Q: The target is signal peptidase I from Rossellomorea, possibly a single domain of it: MLANQEAIHLISNVMKKHKWIDLLAQGTSMFPYIQDGDVCTFVTCSPAELQKGDTALYHTVQGKLVTHRFVKQQTINEDTFYIFKGDTNLGFDEPVGDQQIVGKLIYIKRRRRRISAESVRSILWSKAILLLPYLSQWLRSYLNSRDTVRN

The starting nanobody, numbered sequentially like the target, is: EVQLVESGGGLVQAGGSLRLFCAASGFFVDNYPTAWLRQAPGKRREWVATISMTGFTKYADSVKDRFTISRDNAKNTVSLQMNSLKPEDTAIYFCARGKFLRSVLDESDFEYWGQGTQVTVSS

Structure prediction before any mutation:
């Protein structure tokens, strides 16, 4: 997901005031769990309460919005950071500070279907994608091949 | 043409229950946020509950745990189950549709409105 500094400020203000937001998903980093064009609902969360495999929305210091899977907390020099990974990415994102975390994913709408982040399928996928790193590699290769053929 | 038609209002004793329905035409109810708002005599219209495109629900503090908003995509309706009704719940209840991809808790966030249905709670 892409945004500039003004969009991040707007989204952060909406989340502070209303505690929830629906956003349109873009990109392939969470494929097939989140697909391009899905509508995602995020709610405010305490970053310390994130569990491994949760999907969260955070912003980078460069003003980009990212929706990725939470892996673990990491303490560096008395500061707590949060480590995320895209499902189709081979490596971890740069460490994320608690003030960069905007919210936690709870629902995905794809066409006329709703997918709950707490459903059995969502939980099983979250465990599989984090336990089987070759699955991320295969997905990346598939997406690269698919995009080359379509172009 | 977009239309919203409320039904199910009436007179009910305090402590009772009532279910309101909002029939939508001209759009699919799961493609926009839909909310219930109410207006008591002599007061401003106030937000009651919202159901988002994904089915996430949010409630005003005054009705939390007593009211339930829900959606039936097959019938293209949104409903409001109102339990443990109090005299202060007496109002005209409106169904409203928000803009695509908006958090909607405020009257200015809505594009289309129904004509309203009266709910009267006697003591």
């Amino acid at each position: 997901m892409l945004a500039n500094q003004e969009a991040i400020h707007l989204i952060s203000n909406v989340m502070k005031k209303h505690k929830w937001i629906d956003l349109l998903a873009q990109g392939t980093s969470m494929f097939p769990y989140i697909q391009d064009g899905d509508v995602c609902t995020f709610v405010t969360c305490s970053p310390a309460e994130l569990q491994k495999g949760d999907t969260a929305l955070y912003h980078t210091v460069q003003g980009k919005l990212v929706t990725h899977r939470f892996v673990k907390q990491q303490t560096i020099n008395e500061d707590t950071f949060y480590i995320f990974k895209g499902d189709t990415n081979l490596g971890f994102d740069e460490p994320v500070g608690d003030q960069q975390i905007v919210g936690k994913l709870i629902y995905i709408k794809r066409r006329r279907r709703r997918i709950s982040a707490e459903s059995v399928r969502s939980i099983l996928w979250s465990k599989a994608i984090l336990l089987l790193p070759y699955l991320s590699q295969w997905l990346r290769s598939y997406l690269n091949s698919r995009d080359t053929v379509r172009n | 043409e977009v239309q919203l038609v409320e039904s199910g209002g009436g007179l009910v004793q305090a402590g009772g229950s009532l279910r309101l329905f909002c029939a939508a035409s001209g759009f699919f109810v799961d493609n926009y946020p839909t909310a219930w708002l109410r207006q008591a005599p002599g007061k401003r219209r106030e937000w009651v509950a919202t159901i988002s495109m994904t089915g996430f629900t949010k409630y005003a503090d005054s009705v939390k745990d007593r009211f339930t908003i829900s959606r039936d995509n097959a019938k293209n309706t949104v409903s409001l189950q109102m339990n443990s009704l109090k005299p202060e719940d007496t109002a005209i209840y409106f169904c409203a549709r928000g803009k695509f991809l908006r958090s909607v808790l405020d009257e200015s966030d809505f594009e289309y409105w129904g004509q309203g249905t009266q709910v009267t709670v006697s003591s």

A: All structures and binding outcomes here are computed predictions, not measurements.

Q: Would changing the binder's leucine 101 to serine raise or lower predicted binding?

A: Lower it, most likely. Leu101 in CDR3 rests against the target's Asp22, Leu24 and Val39, and the mutant has no reliable pose. Serine is probably too small and polar for this largely greasy patch.

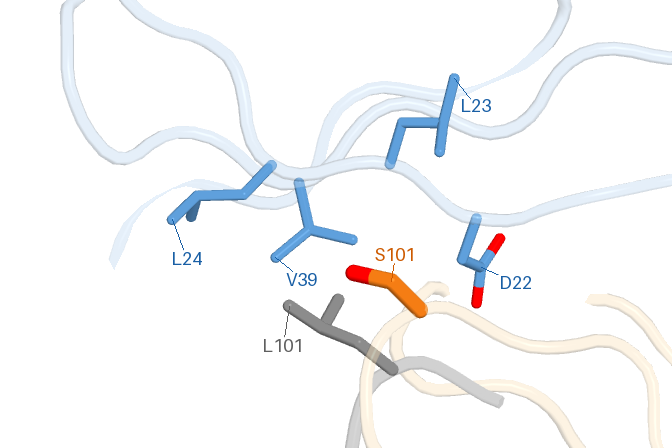
Leucine 101 to serine, with the old side chain gray, the new one orange, and target Asp22, Leu23, Leu24 and Val39 blue. These views use one predicted model apiece and draw its polar contacts as dashes; the description keeps to bonds found in a majority of the models.

Q: Would phenylalanine 56 to serine impair recognition or improve it?

A: It is predicted to impair it severely. Phe56 in CDR2 nestles among target Trp20, Thr41, Val43, Ile106 and Tyr107. Serine gives no dependable pose, presumably because it leaves that hydrophobic surface uncovered.

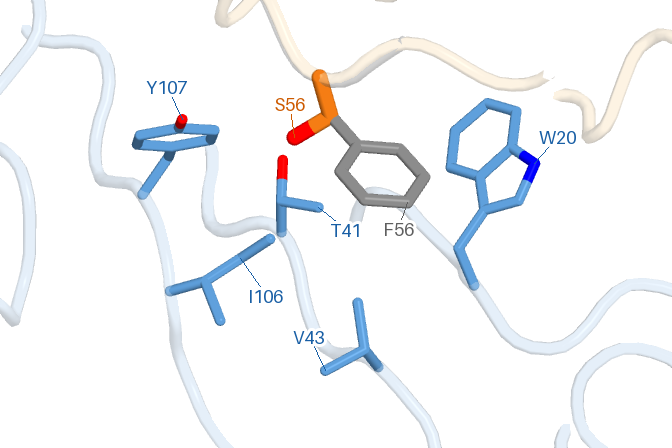
Phenylalanine 56 to serine, overlaid on the earlier pose near target Trp20, Val43 and Tyr107.

Q: Quick check on phenylalanine 56 to leucine: gain, loss or wash?

A: A large predicted loss. The mutant cannot be placed on the target with confidence. Leucine is hydrophobic too, which suggests that the ring's size and flat shape matter.

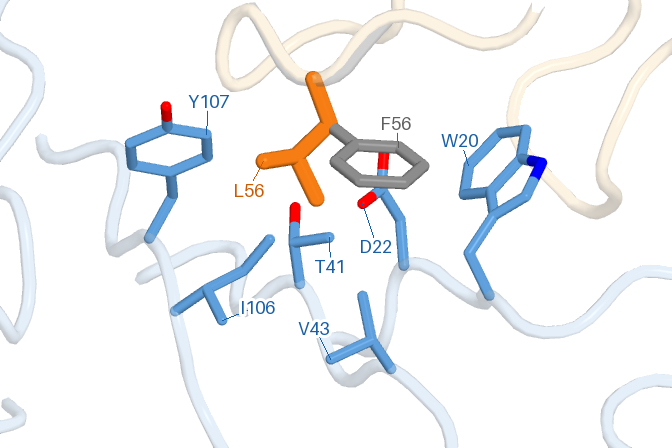
Phenylalanine 56 to leucine, overlaid on the earlier pose near target Trp20, Ile106 and Tyr107.

Q: Would aspartate 30 to tyrosine tighten or loosen the predicted grip?

A: Loosen it greatly, in the model. Asp30 in CDR1 forms a salt bridge with target Arg112 and lies against Lys109, which its backbone hydrogen-bonds. Tyrosine yields no trustworthy pose, plausibly because this basic patch favors a negative charge.

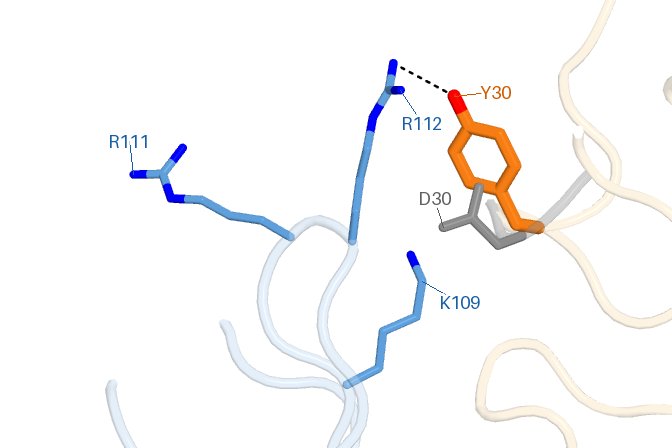
Aspartate 30 to tyrosine beside target Lys109, Arg111 and Arg112.

Q: Would arginine 102 to glycine raise or lower computed binding?

A: Raise it, most likely, making this the best design so far. Arg102 in CDR3 only grazes target Trp20, whereas glycine forms a backbone-to-backbone hydrogen bond with target Asp22. Binder Thr50 and Ser103 gain interactions with Trp20, though binder Thr54 loses its packing against target Thr41. Glycine's flexibility may let the loop settle closer.

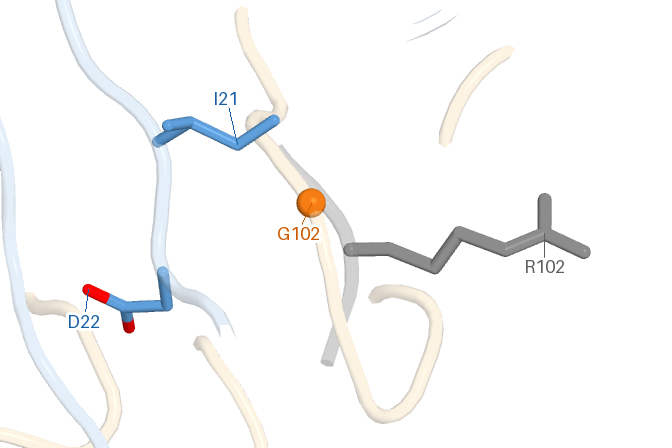
Arginine 102 to glycine near target Ile21 and Asp22.

Q: With Gly102 kept, does threonine 54 to serine improve recognition or impair it?

A: Predicted recognition is badly impaired. Thr54 in CDR2 hydrogen-bonds to target Thr41 and touches Val39, Tyr107 and Lys109. Serine retains the hydroxyl but gives no reliable pose, so the methyl group probably supplies important packing.

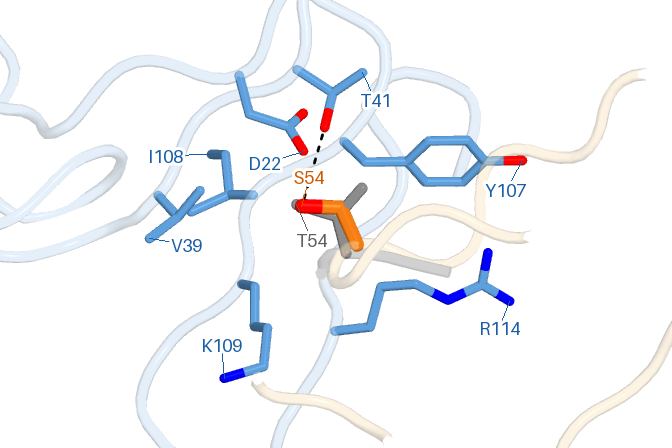
Threonine 54 to serine among target Val39, Thr41, Tyr107 and Lys109.

Q: Is glycine 55 to lysine a gain, a loss or a wash?

A: A computed loss. The backbone of Gly55 in CDR2 hydrogen-bonds to target Arg114, while lysine merely leans on that residue. The lost bond and the neighboring positive charges may both contribute.

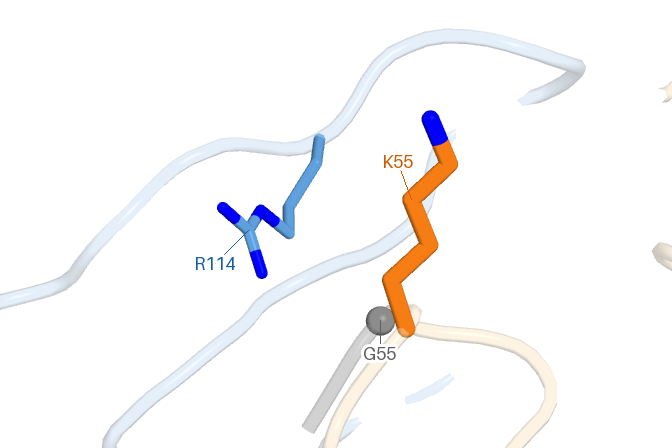
Glycine 55 to lysine beside target Arg114.

Q: Does valine 104 to alanine tighten or loosen the modelled hold?

A: It is expected to tighten it, so Ala104 is carried forward. Both versions of this CDR3 residue only brush target His18 and Trp20, but binder Asp106 gains a hydrogen bond to His18. The benefit seems indirect, perhaps through how the loop sits.

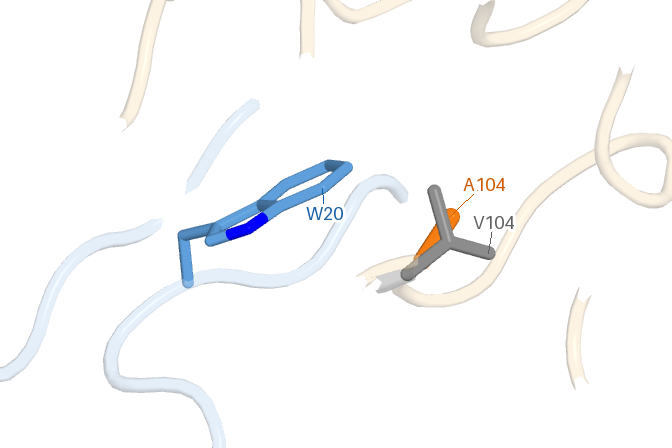
Valine 104 to alanine near target Trp20.

Q: Relative to the best design so far, would serine 103 to threonine raise or lower predicted binding?

A: Lower it sharply, most likely. Ser103 in CDR3 hydrogen-bonds to target His18 and to both the side chain and backbone of Trp20. Threonine reaches target Val14 but keeps just one of those bonds, and binder Asp106 loses its bond to His18. The added methyl may crowd the network.

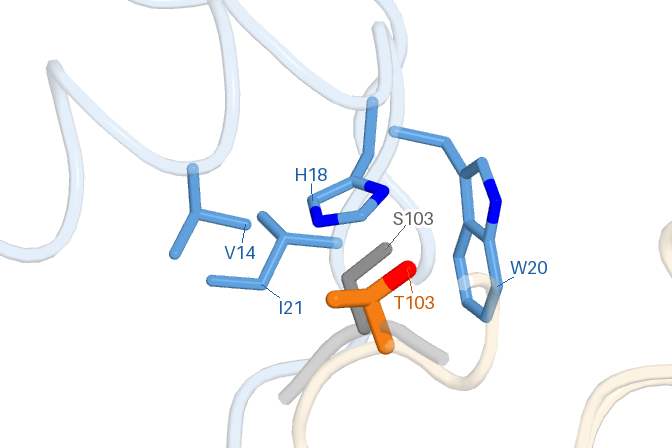
Serine 103 to threonine near target Val14, His18 and Trp20.

Q: Would phenylalanine 56 to histidine help or hinder recognition?

A: Hinder it greatly, by prediction. Histidine keeps most of the ring's contacts but misses target Val43. Binder Ser52 and Met53 lose hydrogen bonds to target Asp22, although Thr54 gains one to target Arg114. A smaller, more polar ring appears to fit poorly.

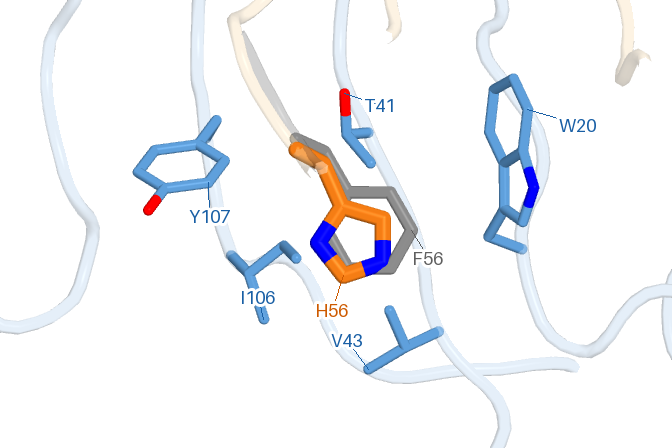
Phenylalanine 56 to histidine among target Trp20, Val43 and Tyr107.

Q: And leucine 105 to glutamate: gain, loss or wash?

A: A large predicted gain, so Glu105 joins the best design so far. Leu105 in CDR3 lies against target His18 and Trp20. Glutamate stays against His18 and hydrogen-bonds to Trp20, while binder Lys58 trades its Trp20 contact for a hydrogen bond to the His18 backbone. These polar links probably outweigh the lost packing.

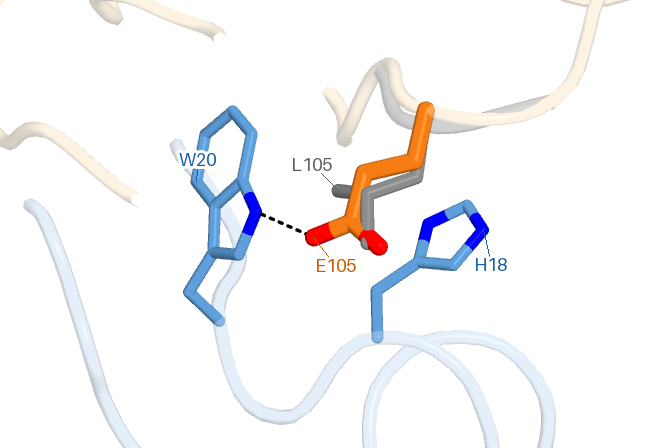
Leucine 105 to glutamate beside target His18 and Trp20.

Q: Would aspartate 109 to tyrosine make the expected grip tighter or looser?

A: Much looser, as modelled. This CDR3 position goes from skimming target His18 to skimming Val14, which explains little. Elsewhere, binder Gly55 loses its bond to target Arg114 and binder Leu101 leaves target Val39, suggesting a wider shift.

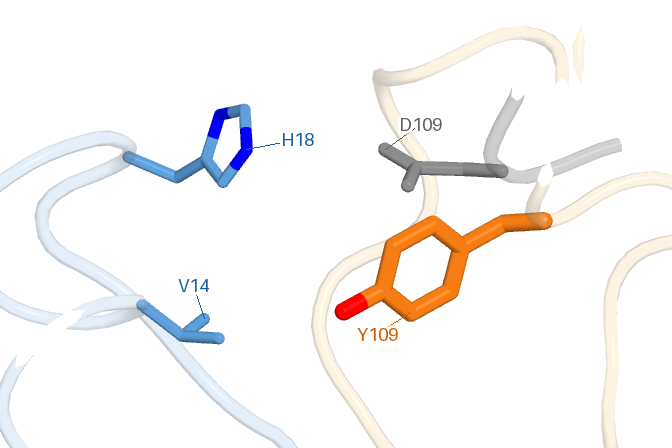
Aspartate 109 to tyrosine near target Val14 and His18.

Q: Does glutamate 105 to valine raise or lower expected binding?

A: Lower it a great deal, most likely. Valine still touches target His18 but cannot hydrogen-bond to Trp20, and binder Lys58 gives up its His18 bond and returns to Trp20. Binder Gly55 and Leu101 suffer the same losses as in the previous mutant. This supports a role for glutamate's polar tip.

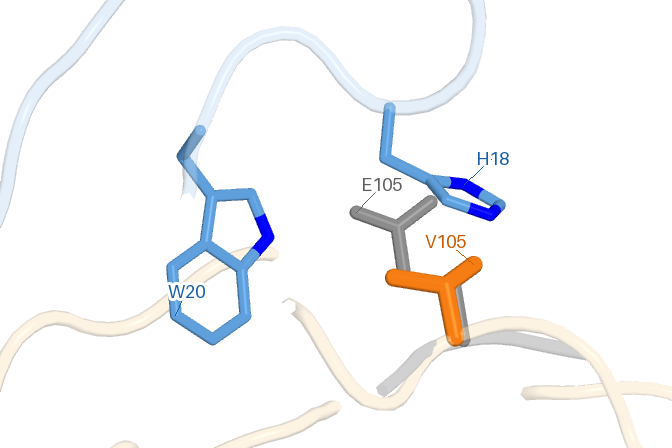
Glutamate 105 to valine beside target His18 and Trp20.

Q: Does serine 103 to glycine impair recognition or improve it?

A: It is computed to impair it. Glycine lacks serine's hydrogen bonds and hardly reaches target Val14 and His18. Binder Gly102 also loses its bond to target Asp22, and Leu101 its contact with target Leu24. Serine seems to offer a hydroxyl without excess bulk.

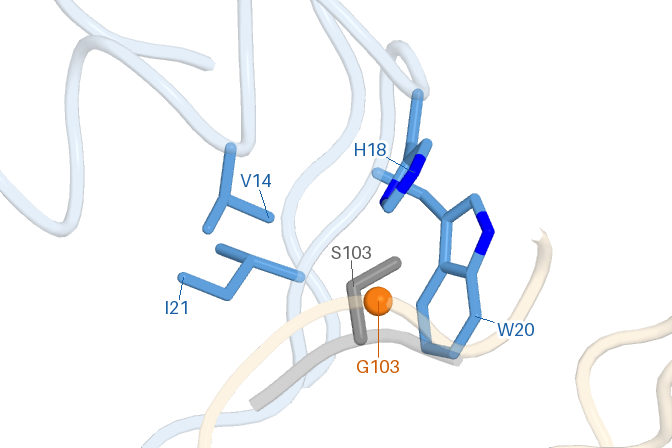
Serine 103 to glycine near target Val14, His18 and Trp20.

Q: Gain, loss or wash for phenylalanine 56 to valine?

A: A heavy predicted loss. No convincing pose emerges, and short, branched valine probably cannot span the target surface from Trp20 to Tyr107.

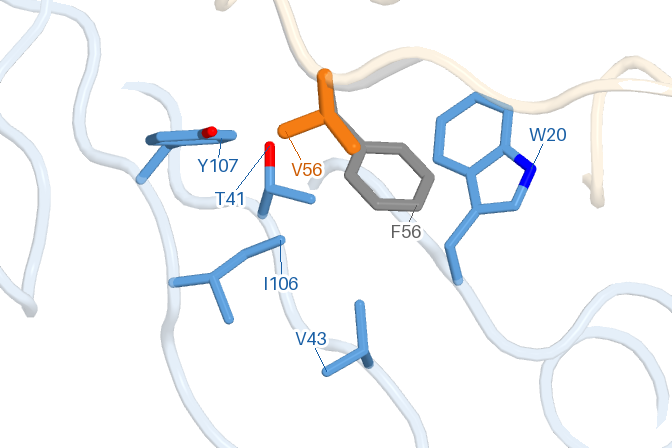
Phenylalanine 56 to valine, overlaid on the earlier pose near target Trp20, Val43 and Tyr107.

Q: Would leucine 101 to histidine tighten or loosen the modelled grip?

A: It is predicted to loosen it drastically. Leu101 now covers target Leu23, Leu24 and Val39, while histidine leaves the pose uncertain. As with serine, a polar side chain seems ill suited to these aliphatic neighbors.

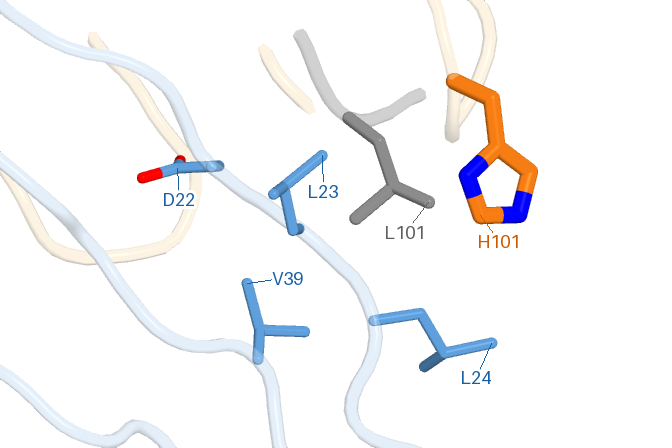
Leucine 101 to histidine near target Leu23, Leu24 and Val39.

Q: Would phenylalanine 56 to tyrosine raise or lower computed binding?

A: Neither; predicted binding is about the same, so Phe56 stays. Tyrosine meets the same target residues, suggesting that the six-membered aromatic ring is what counts and the hydroxyl is tolerated.

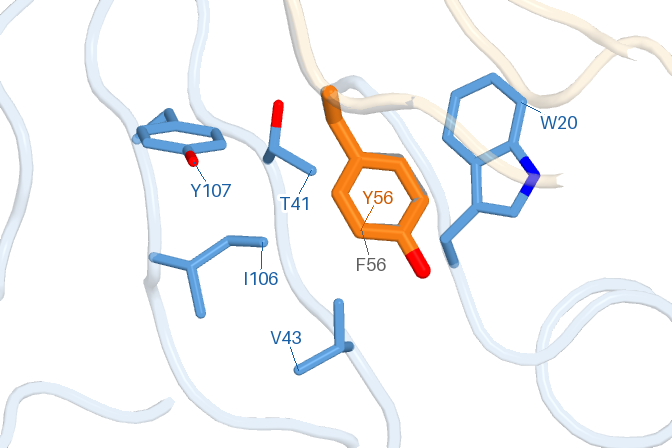
Phenylalanine 56 to tyrosine among target Trp20, Thr41, Val43, Ile106 and Tyr107.

Q: Would serine 52 to asparagine improve recognition or impair it?

A: Impair it strongly, in the model. Ser52 in CDR2 touches target Trp20 and hydrogen-bonds to Asp22. Asparagine keeps both and adds a bond to target Thr41, with some new packing nearby. However, binder Met53 and Gly55 lose their backbone bonds to target Asp22 and Arg114, and binder Leu101 leaves target Val39. The larger side chain may push its neighbors out of position.

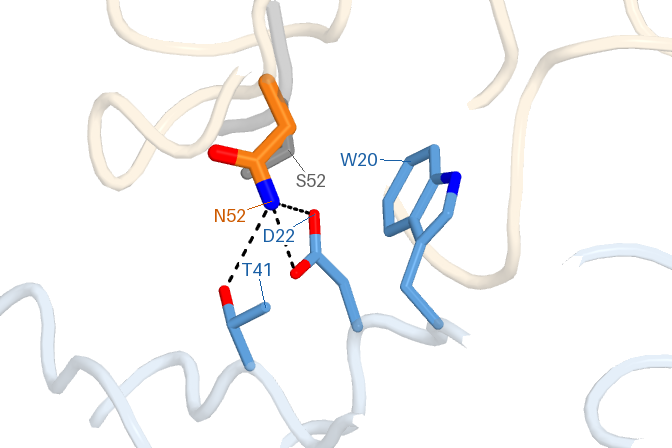
Serine 52 to asparagine beside target Trp20, Asp22 and Thr41.

Q: Which design comes out best overall?

A: The one combining arginine 102 to glycine, valine 104 to alanine and leucine 105 to glutamate. Its interface is modelled confidently, and its predicted binding is far better than the starting design's: EVQLVESGGGLVQAGGSLRLFCAASGFFVDNYPTAWLRQAPGKRREWVATISMTGFTKYADSVKDRFTISRDNAKNTVSLQMNSLKPEDTAIYFCARGKFLGSAEDESDFEYWGQGTQVTVSS

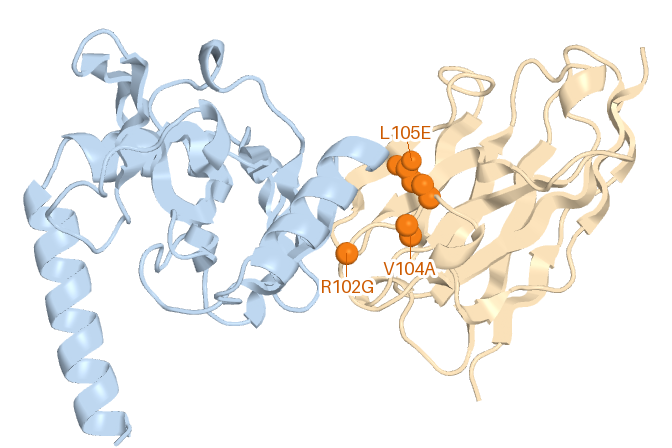
The final complex, with the target pale blue, the binder pale orange and the changed side chains as orange spheres.

Q: What does this target want from a binder?

A: The predictions favor hydrophobic anchors: phenylalanine or tyrosine at binder position 56 against target Trp20, Val43, Ile106 and Tyr107, and leucine at 101 against target Leu23, Leu24 and Val39. Binder Thr54 supplies both packing and a hydrogen bond.

Around those anchors, they favor small residues that hydrogen-bond through side chain or backbone, namely the binder's Ser52, Gly55, Gly102 and Ser103, along with a compact Ala104. Acidic side chains suit position 30, facing target Lys109 and Arg112, and position 105, facing target His18 and Trp20.

On the binder, they argue against smaller side chains at 56, polar ones at 101, aliphatic ones at 105, tyrosine at 30 or 109, trimming Thr54 or Ser103, and extra bulk at 52, 55 or 103. A substitution that adds local contacts can still weaken predicted binding when hydrogen bonds are lost elsewhere.